A small redox protein offers a binder little surface to hold. On this target, a YruB-family glutaredoxin-like protein, the site mixes nonpolar side chains, which need covering, with exposed backbone groups, which need hydrogen-bond partners once water is displaced. All structures and binding changes described here are computational predictions, not observations.

Target sequence: MTESSVQNQASEISTVKVYSTPVCPYCQMAKDFLKKNNIAYQEIDVSKNEQSFQEMVQRSGQMGVPVLDVKGTIVVGFNRRAIAQLLDIQLDL

Starting minibinder, 88 residues: SVEVKGIEKDKDGNLQWYELDRKNKVFRLVLKDTNGNSYMLQFKKGKSVYAKEDKDGNGMAIPPSKKLRRIFAKLDKKYEKERKEFLQ

Computed backbone of the complex, before any changes:
């Protein structure tokens, strides 16, 4: 469930995008959560590209980070429960 | 772990404090409103970021409103010595 799952997703266009900035604790938590669960993702640094920032704002309706695109669904902020539900990840209890 | 210090209640019932995260070298000013929402100004390595967090721990970095900037400017001035001492 580890290397082969990551390898399969890496051979295709990523289904998860993370709009982030370098100085963003919740962005790091989101990326760590995805990595821990072997989910491939594209990181989009909105501090380096005005077009990417405007895309994030248009899609999410607000200017905060992170914003995740999980298989076409926008999740605003690091909402661990929502991300896990969209990706069928079993959360530790 | 994180040290929580200076817990006070302001005139509107909001809680205010500062935190020392020695492991990550982060100084954090925190405001928790009466609805359970937390707002933070976090300092690390000469940079700062505003954040908000709901009661379930779901959070994000945010651009601050003018009101939020004013509140945290006062809080930062109050704890400026502690911040400088910790981050030196």
């Amino acid at each position: 469930m580890t290397e082969s799952s990551v390898q399969n997703q890496a051979s295709e266009i990523s289904t998860v995008k993370v709009y982030s900035t370098p100085v963003c604790p919740y962005c790091q938590m989101a990326k760590d959560f995805l990595k821990k669960n072997n989910i491939a993702y594209q990181e989009i640094d909105v501090s380096k590209n005005e077009q990417s920032f405007q895309e994030m704002v248009q899609r999410s309706g607000q200017m905060g980070v992170p914003v995740l695109d999980v298989k076409g669904t926008i999740v605003v902020g690091f909402n661990r429960r929502a991300i896990a539900q969209l990706l069928d990840i079993q959360l530790d209890l | 772990s994180v040290e929580v210090k200076g817990i006070e209640k302001d005139k509107d019932g909001n809680l205010q404090w500062y935190e020392l995260d020695r492991k990550n070298k982060v100084f954090r000013l925190v405001l928790k409103d009466t609805n359970g929402n937390s707002y933070m100004l976090q300092f690390k390595k000469g940079k700062s970021v505003y954040a908000k967090e709901d009661k379930d721990g779901n959070g994000m970095a945010i651009p601050p409103s003018k009101k939020l900037r004013r509140i945290f400017a006062k809080l930062d001035k109050k704890y400026e010595k502690e911040r400088k001492e910790f981050l030196q």

The starting design is the current lead as the trials begin. On binder strand 7, G59 and A61 form backbone hydrogen bonds with target F78 and V65, respectively, while side chains from strand 6 meet target V23 and Y26.

Problem 1. Is binding lost with E53K?

Solution. Yes, predicted binding declines. Binder E53, on strand 6, lies against target Y26 and hydrogen-bonds to it. With lysine, the binder cannot be placed reliably. Lysine reverses the charge and cannot accept a hydrogen bond, which may explain the decline.

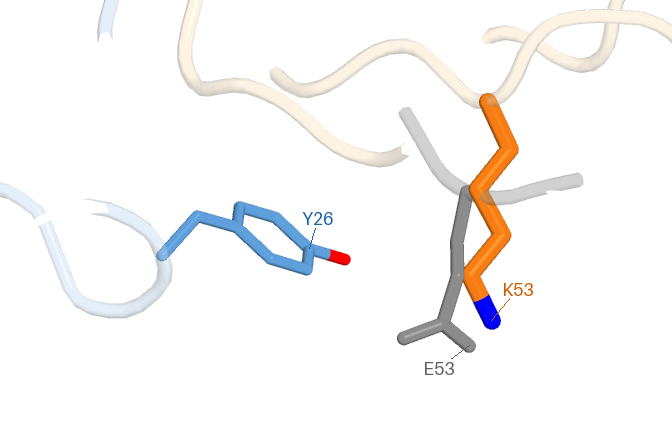
E53K beside target Y26, with the old side chain gray, the new one orange and the target residue blue. Here and below, any dashes link polar atoms that lie close in one sampled model; the text counts only contacts that most of the models share.

Problem 2. Good or bad for binding: M60L?

Solution. Bad, the model predicts. Binder M60, on strand 7, rests on target G64, V65, V76 and G77. Leucine's contacts are uncertain, but its shorter, branched side chain may follow this glycine-rich surface less well than flexible methionine.

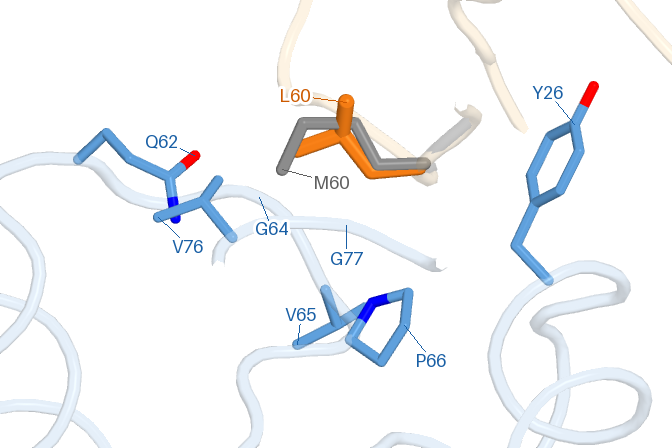
M60L with nearby target residues, including G64, V65, V76 and G77.

Problem 3. Should I expect V49A to boost binding?

Solution. No, expect a large decline. Binder V49, on strand 6, packs against target V23, and the alanine variant has no dependable bound structure. Removing two methyl groups probably strips away useful nonpolar contact.

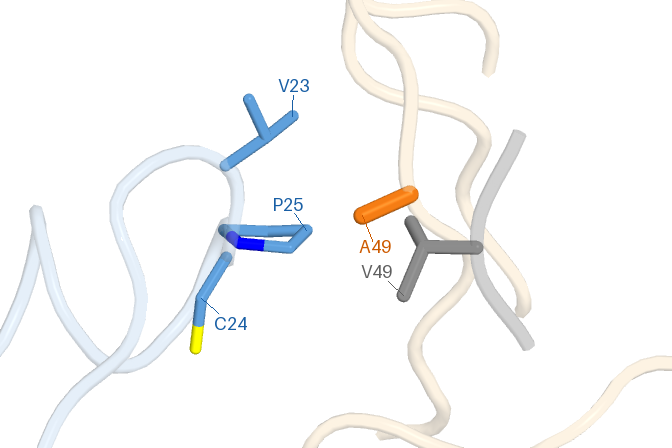
V49A near target V23, C24 and P25.

Problem 4. Is binding lost with E53Y?

Solution. Yes, modelled binding falls sharply. A tyrosine could in principle stack on target Y26, but no convincing arrangement emerges. The bulky ring probably cannot reproduce the geometry of glutamate's hydrogen bond.

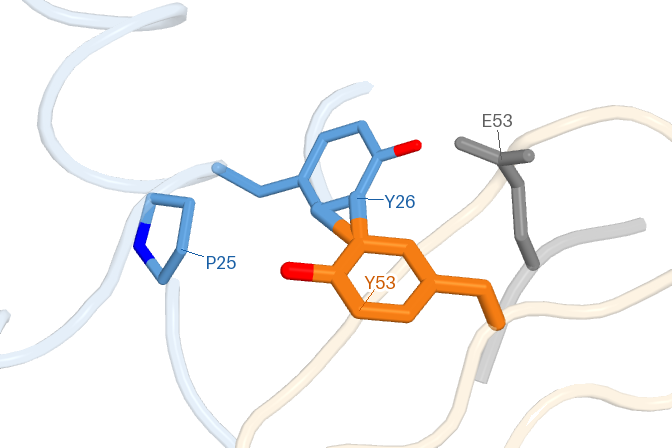
E53Y beside target P25 and Y26.

Problem 5. Good or bad for binding: N58H?

Solution. Bad, by prediction. Binder N58, on strand 7, sits against target N79. Where histidine would settle is unclear, though its ring may suit this polar neighbour less well than a compact amide does.

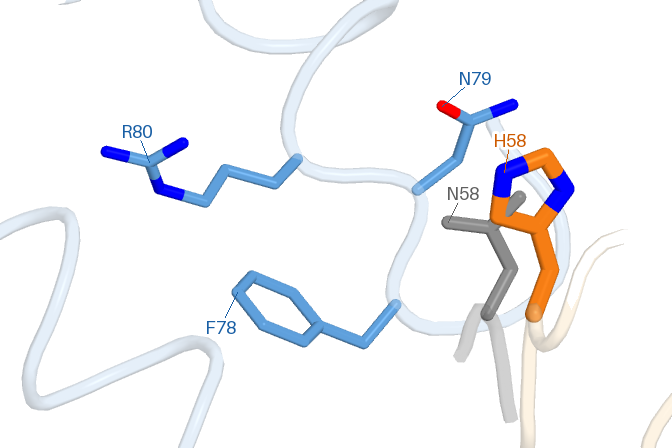
N58H near target F78, N79 and R80.

Problem 6. Should I expect A61F to boost binding?

Solution. No, expect a steep drop. Binder A61 pairs through its backbone with target V65, and with phenylalanine the complex becomes uncertain. A large ring may hold the two backbones too far apart to hydrogen-bond.

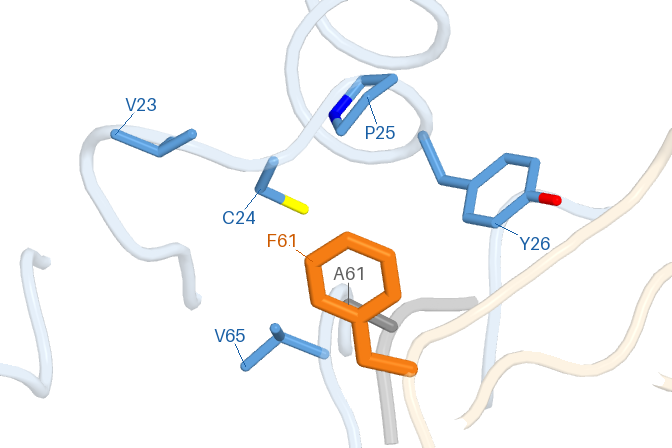
A61F among target V23, C24, P25, Y26 and V65.

Problem 7. Is binding lost with A61L?

Solution. Yes, computed binding declines, though less than with phenylalanine. The model cannot say whether the backbone bond to target V65 survives. Both results suggest limited room at binder position 61.

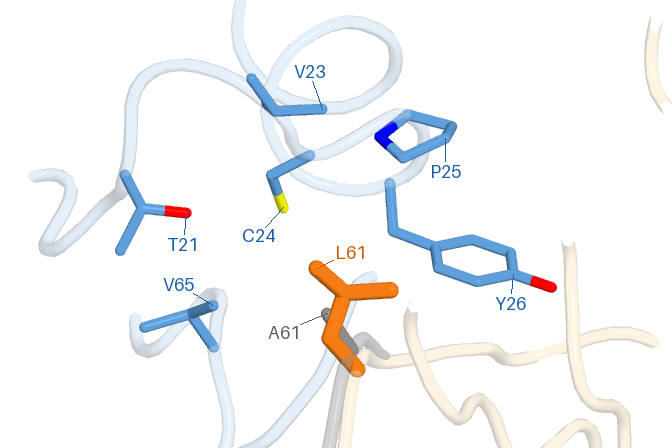
A61L with nearby target residues, including V23, C24, Y26 and V65.

Problem 8. Good or bad for binding: P63F?

Solution. Bad, as modelled. Binder P63 lies in a loop and leans on target M63, whereas phenylalanine has no trustworthy placement. Proline restricts the backbone, so the loss may reflect a looser loop as well as added bulk.

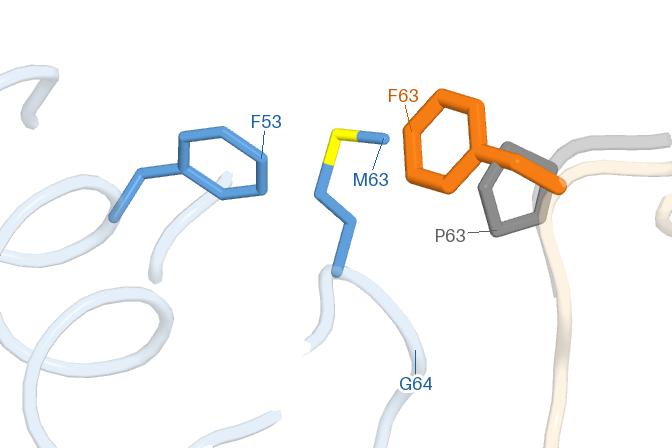
P63F near target F53, M63 and G64.

Problem 9. Should I expect M60F to boost binding?

Solution. No, expect a large decline. Methionine's fit across target G64, V65, V76 and G77 gives way to an unresolved complex. Since leucine also falls short, nonpolar character alone seems insufficient, and a slender, flexible shape may matter.

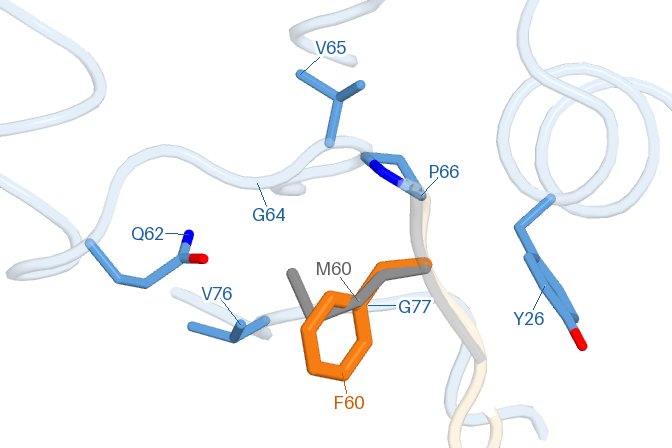
M60F with surrounding target residues, including G64, V65, V76 and G77.

Problem 10. Is binding lost with E53M?

Solution. Yes, predicted binding is much weaker. Methionine has roughly glutamate's reach but lacks the carboxylate that bonds to target Y26, and its own contacts cannot be established. Together with lysine and tyrosine, it points to a need for that acidic group.

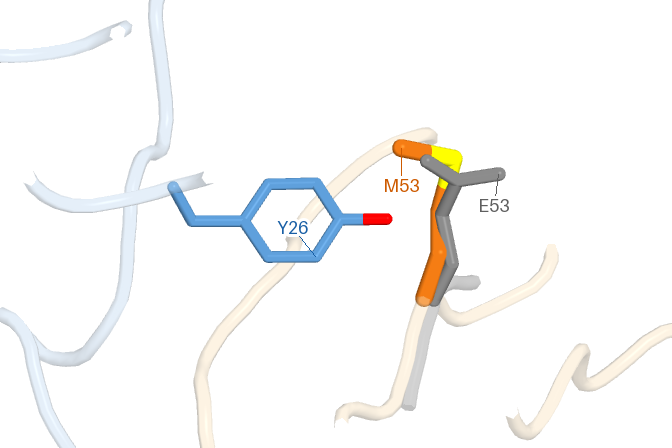
E53M beside target Y26.

Problem 11. Good or bad for binding: V49I?

Solution. Neither good nor bad: predicted binding is about the same. Valine contacts target V23, whereas isoleucine contacts target P25. One nonpolar contact apparently replaces another of similar value, and the starting design remains the current lead.

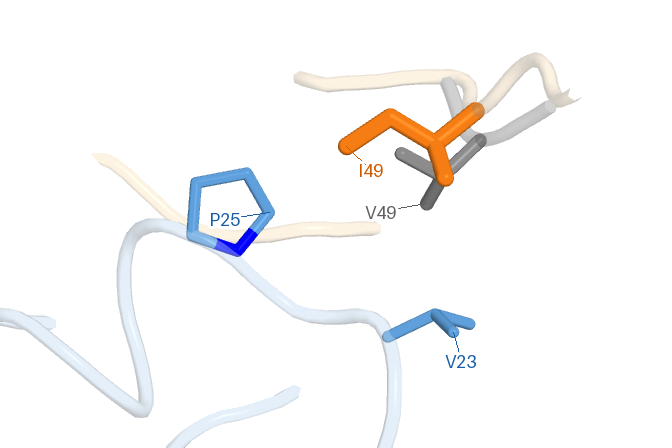
V49I near target V23 and P25.

Problem 12. Should I expect A51L to boost binding?

Solution. Yes, a large boost is predicted. Binder A51, on strand 6, contacts only target Y26, while leucine reaches both P25 and Y26. Covering these adjacent rings probably buries more nonpolar surface, enough to outweigh a lost contact between binder M60 and target V65. A51L is carried forward into the current lead.

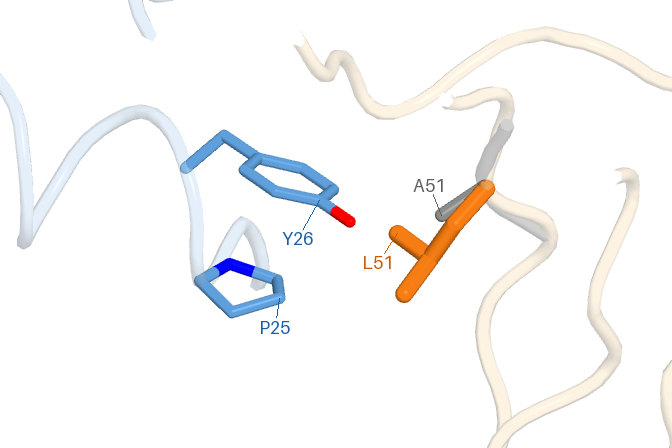
A51L beside target P25 and Y26.

Problem 13. Is binding lost with M40Q?

Solution. Yes, computed binding declines. At binder position 40, on strand 5, methionine and glutamine both merely graze target Y26, so the contacts do not explain the result. The current lead keeps M40.

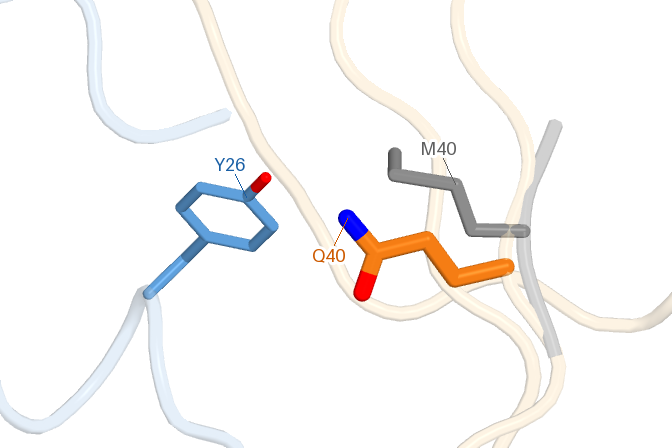
M40Q near target Y26.

Problem 14. Good or bad for binding: L51Y?

Solution. Very bad, the model predicts. Binder L51 covers target P25 and Y26, but tyrosine yields no reliable complex. Its rigid ring and polar hydroxyl may be too much for a space that suits leucine.

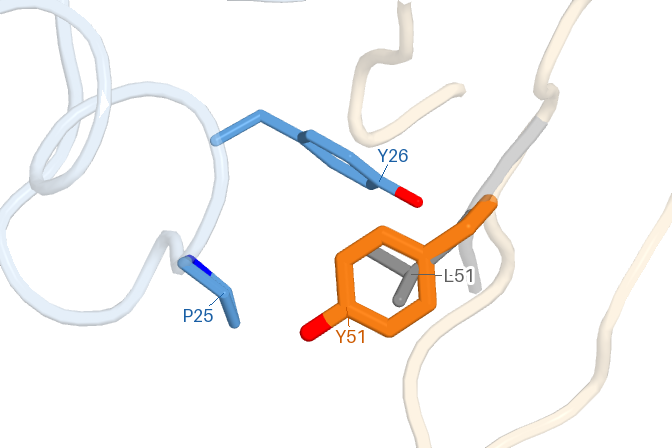
L51Y beside target P25 and Y26.

Problem 15. Should I expect Q42H to boost binding?

Solution. Yes, expect a boost. Binder Q42, on strand 5, only brushes target P25, whereas histidine packs against it. The flat imidazole plausibly offers the proline ring a better surface than a flexible glutamine does. Q42H joins A51L in the current lead.

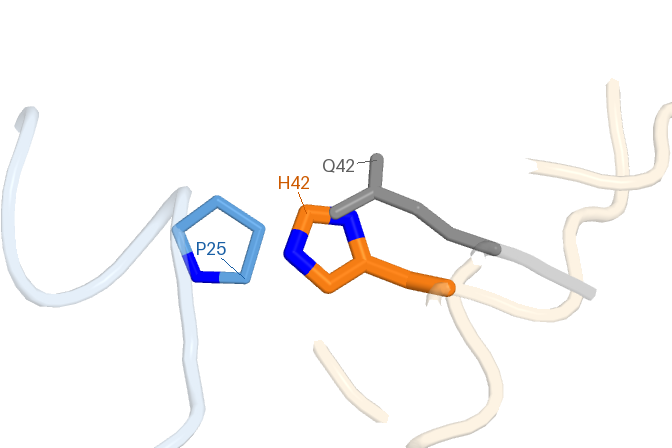
Q42H beside target P25.

Problem 16. Is binding lost with L51G?

Solution. Yes, predicted binding drops steeply. Glycine gives up leucine's contact with target P25 and scarcely reaches Y26. Binder H42 gains contact with target Y26, and binder V49 with target P25, but these apparently cannot replace the missing side chain. Glycine may also loosen the strand. L51 stays.

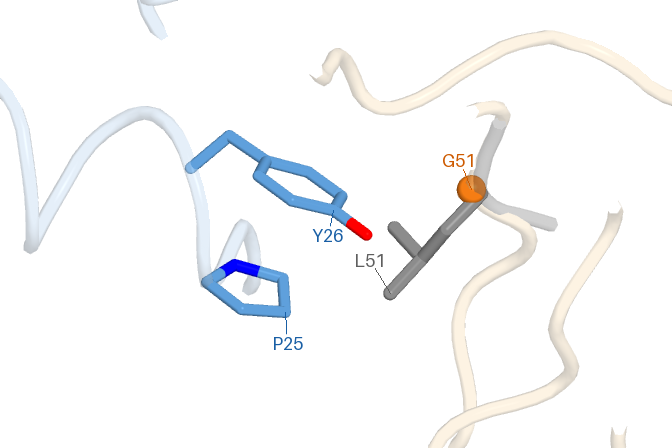
L51G near target P25 and Y26.

The best design overall comes from trial 15. It carries the substitutions A51L and Q42H, has a confidently modelled interface, and is predicted to bind far better than the start.

Final sequence: SVEVKGIEKDKDGNLQWYELDRKNKVFRLVLKDTNGNSYMLHFKKGKSVYLKEDKDGNGMAIPPSKKLRRIFAKLDKKYEKERKEFLQ

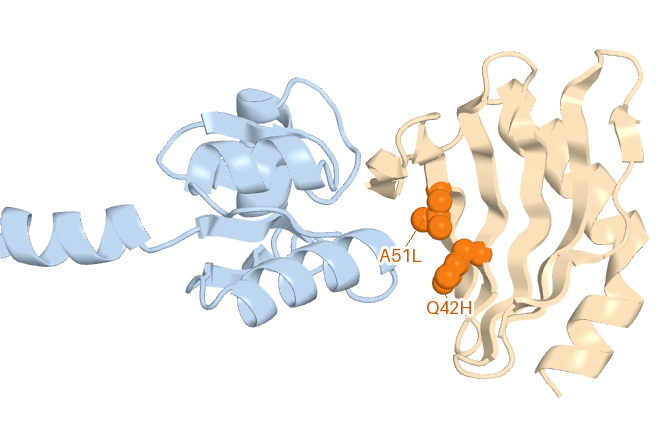
The whole final complex, with the target pale blue, the binder pale orange and the side chains that differ from the start as orange spheres.

The predictions favor a binder that covers target P25 and Y26 with well-fitted side chains. Binder position 51 does best with leucine, while alanine and glycine appear too small and tyrosine too bulky. Histidine at binder position 42 adds packing against target P25, and glutamate at 53 supplies the hydrogen bond to target Y26. Binder position 49 accepts valine or isoleucine, and in the final model V49 and K47 both rest on target V23.

Along strand 7, the predictions favor preserving the backbone bonds from binder G59 and A61 to target F78 and V65. They prefer a small alanine at 61, which also touches target C24 in the final model, a flexible methionine at 60, asparagine at 58 and proline in the loop at 63. They argue against adding bulk at binder position 61, putting branched or aromatic side chains at 60, removing the carboxylate at 53, shrinking 49 or 51, and replacing M40 with glutamine.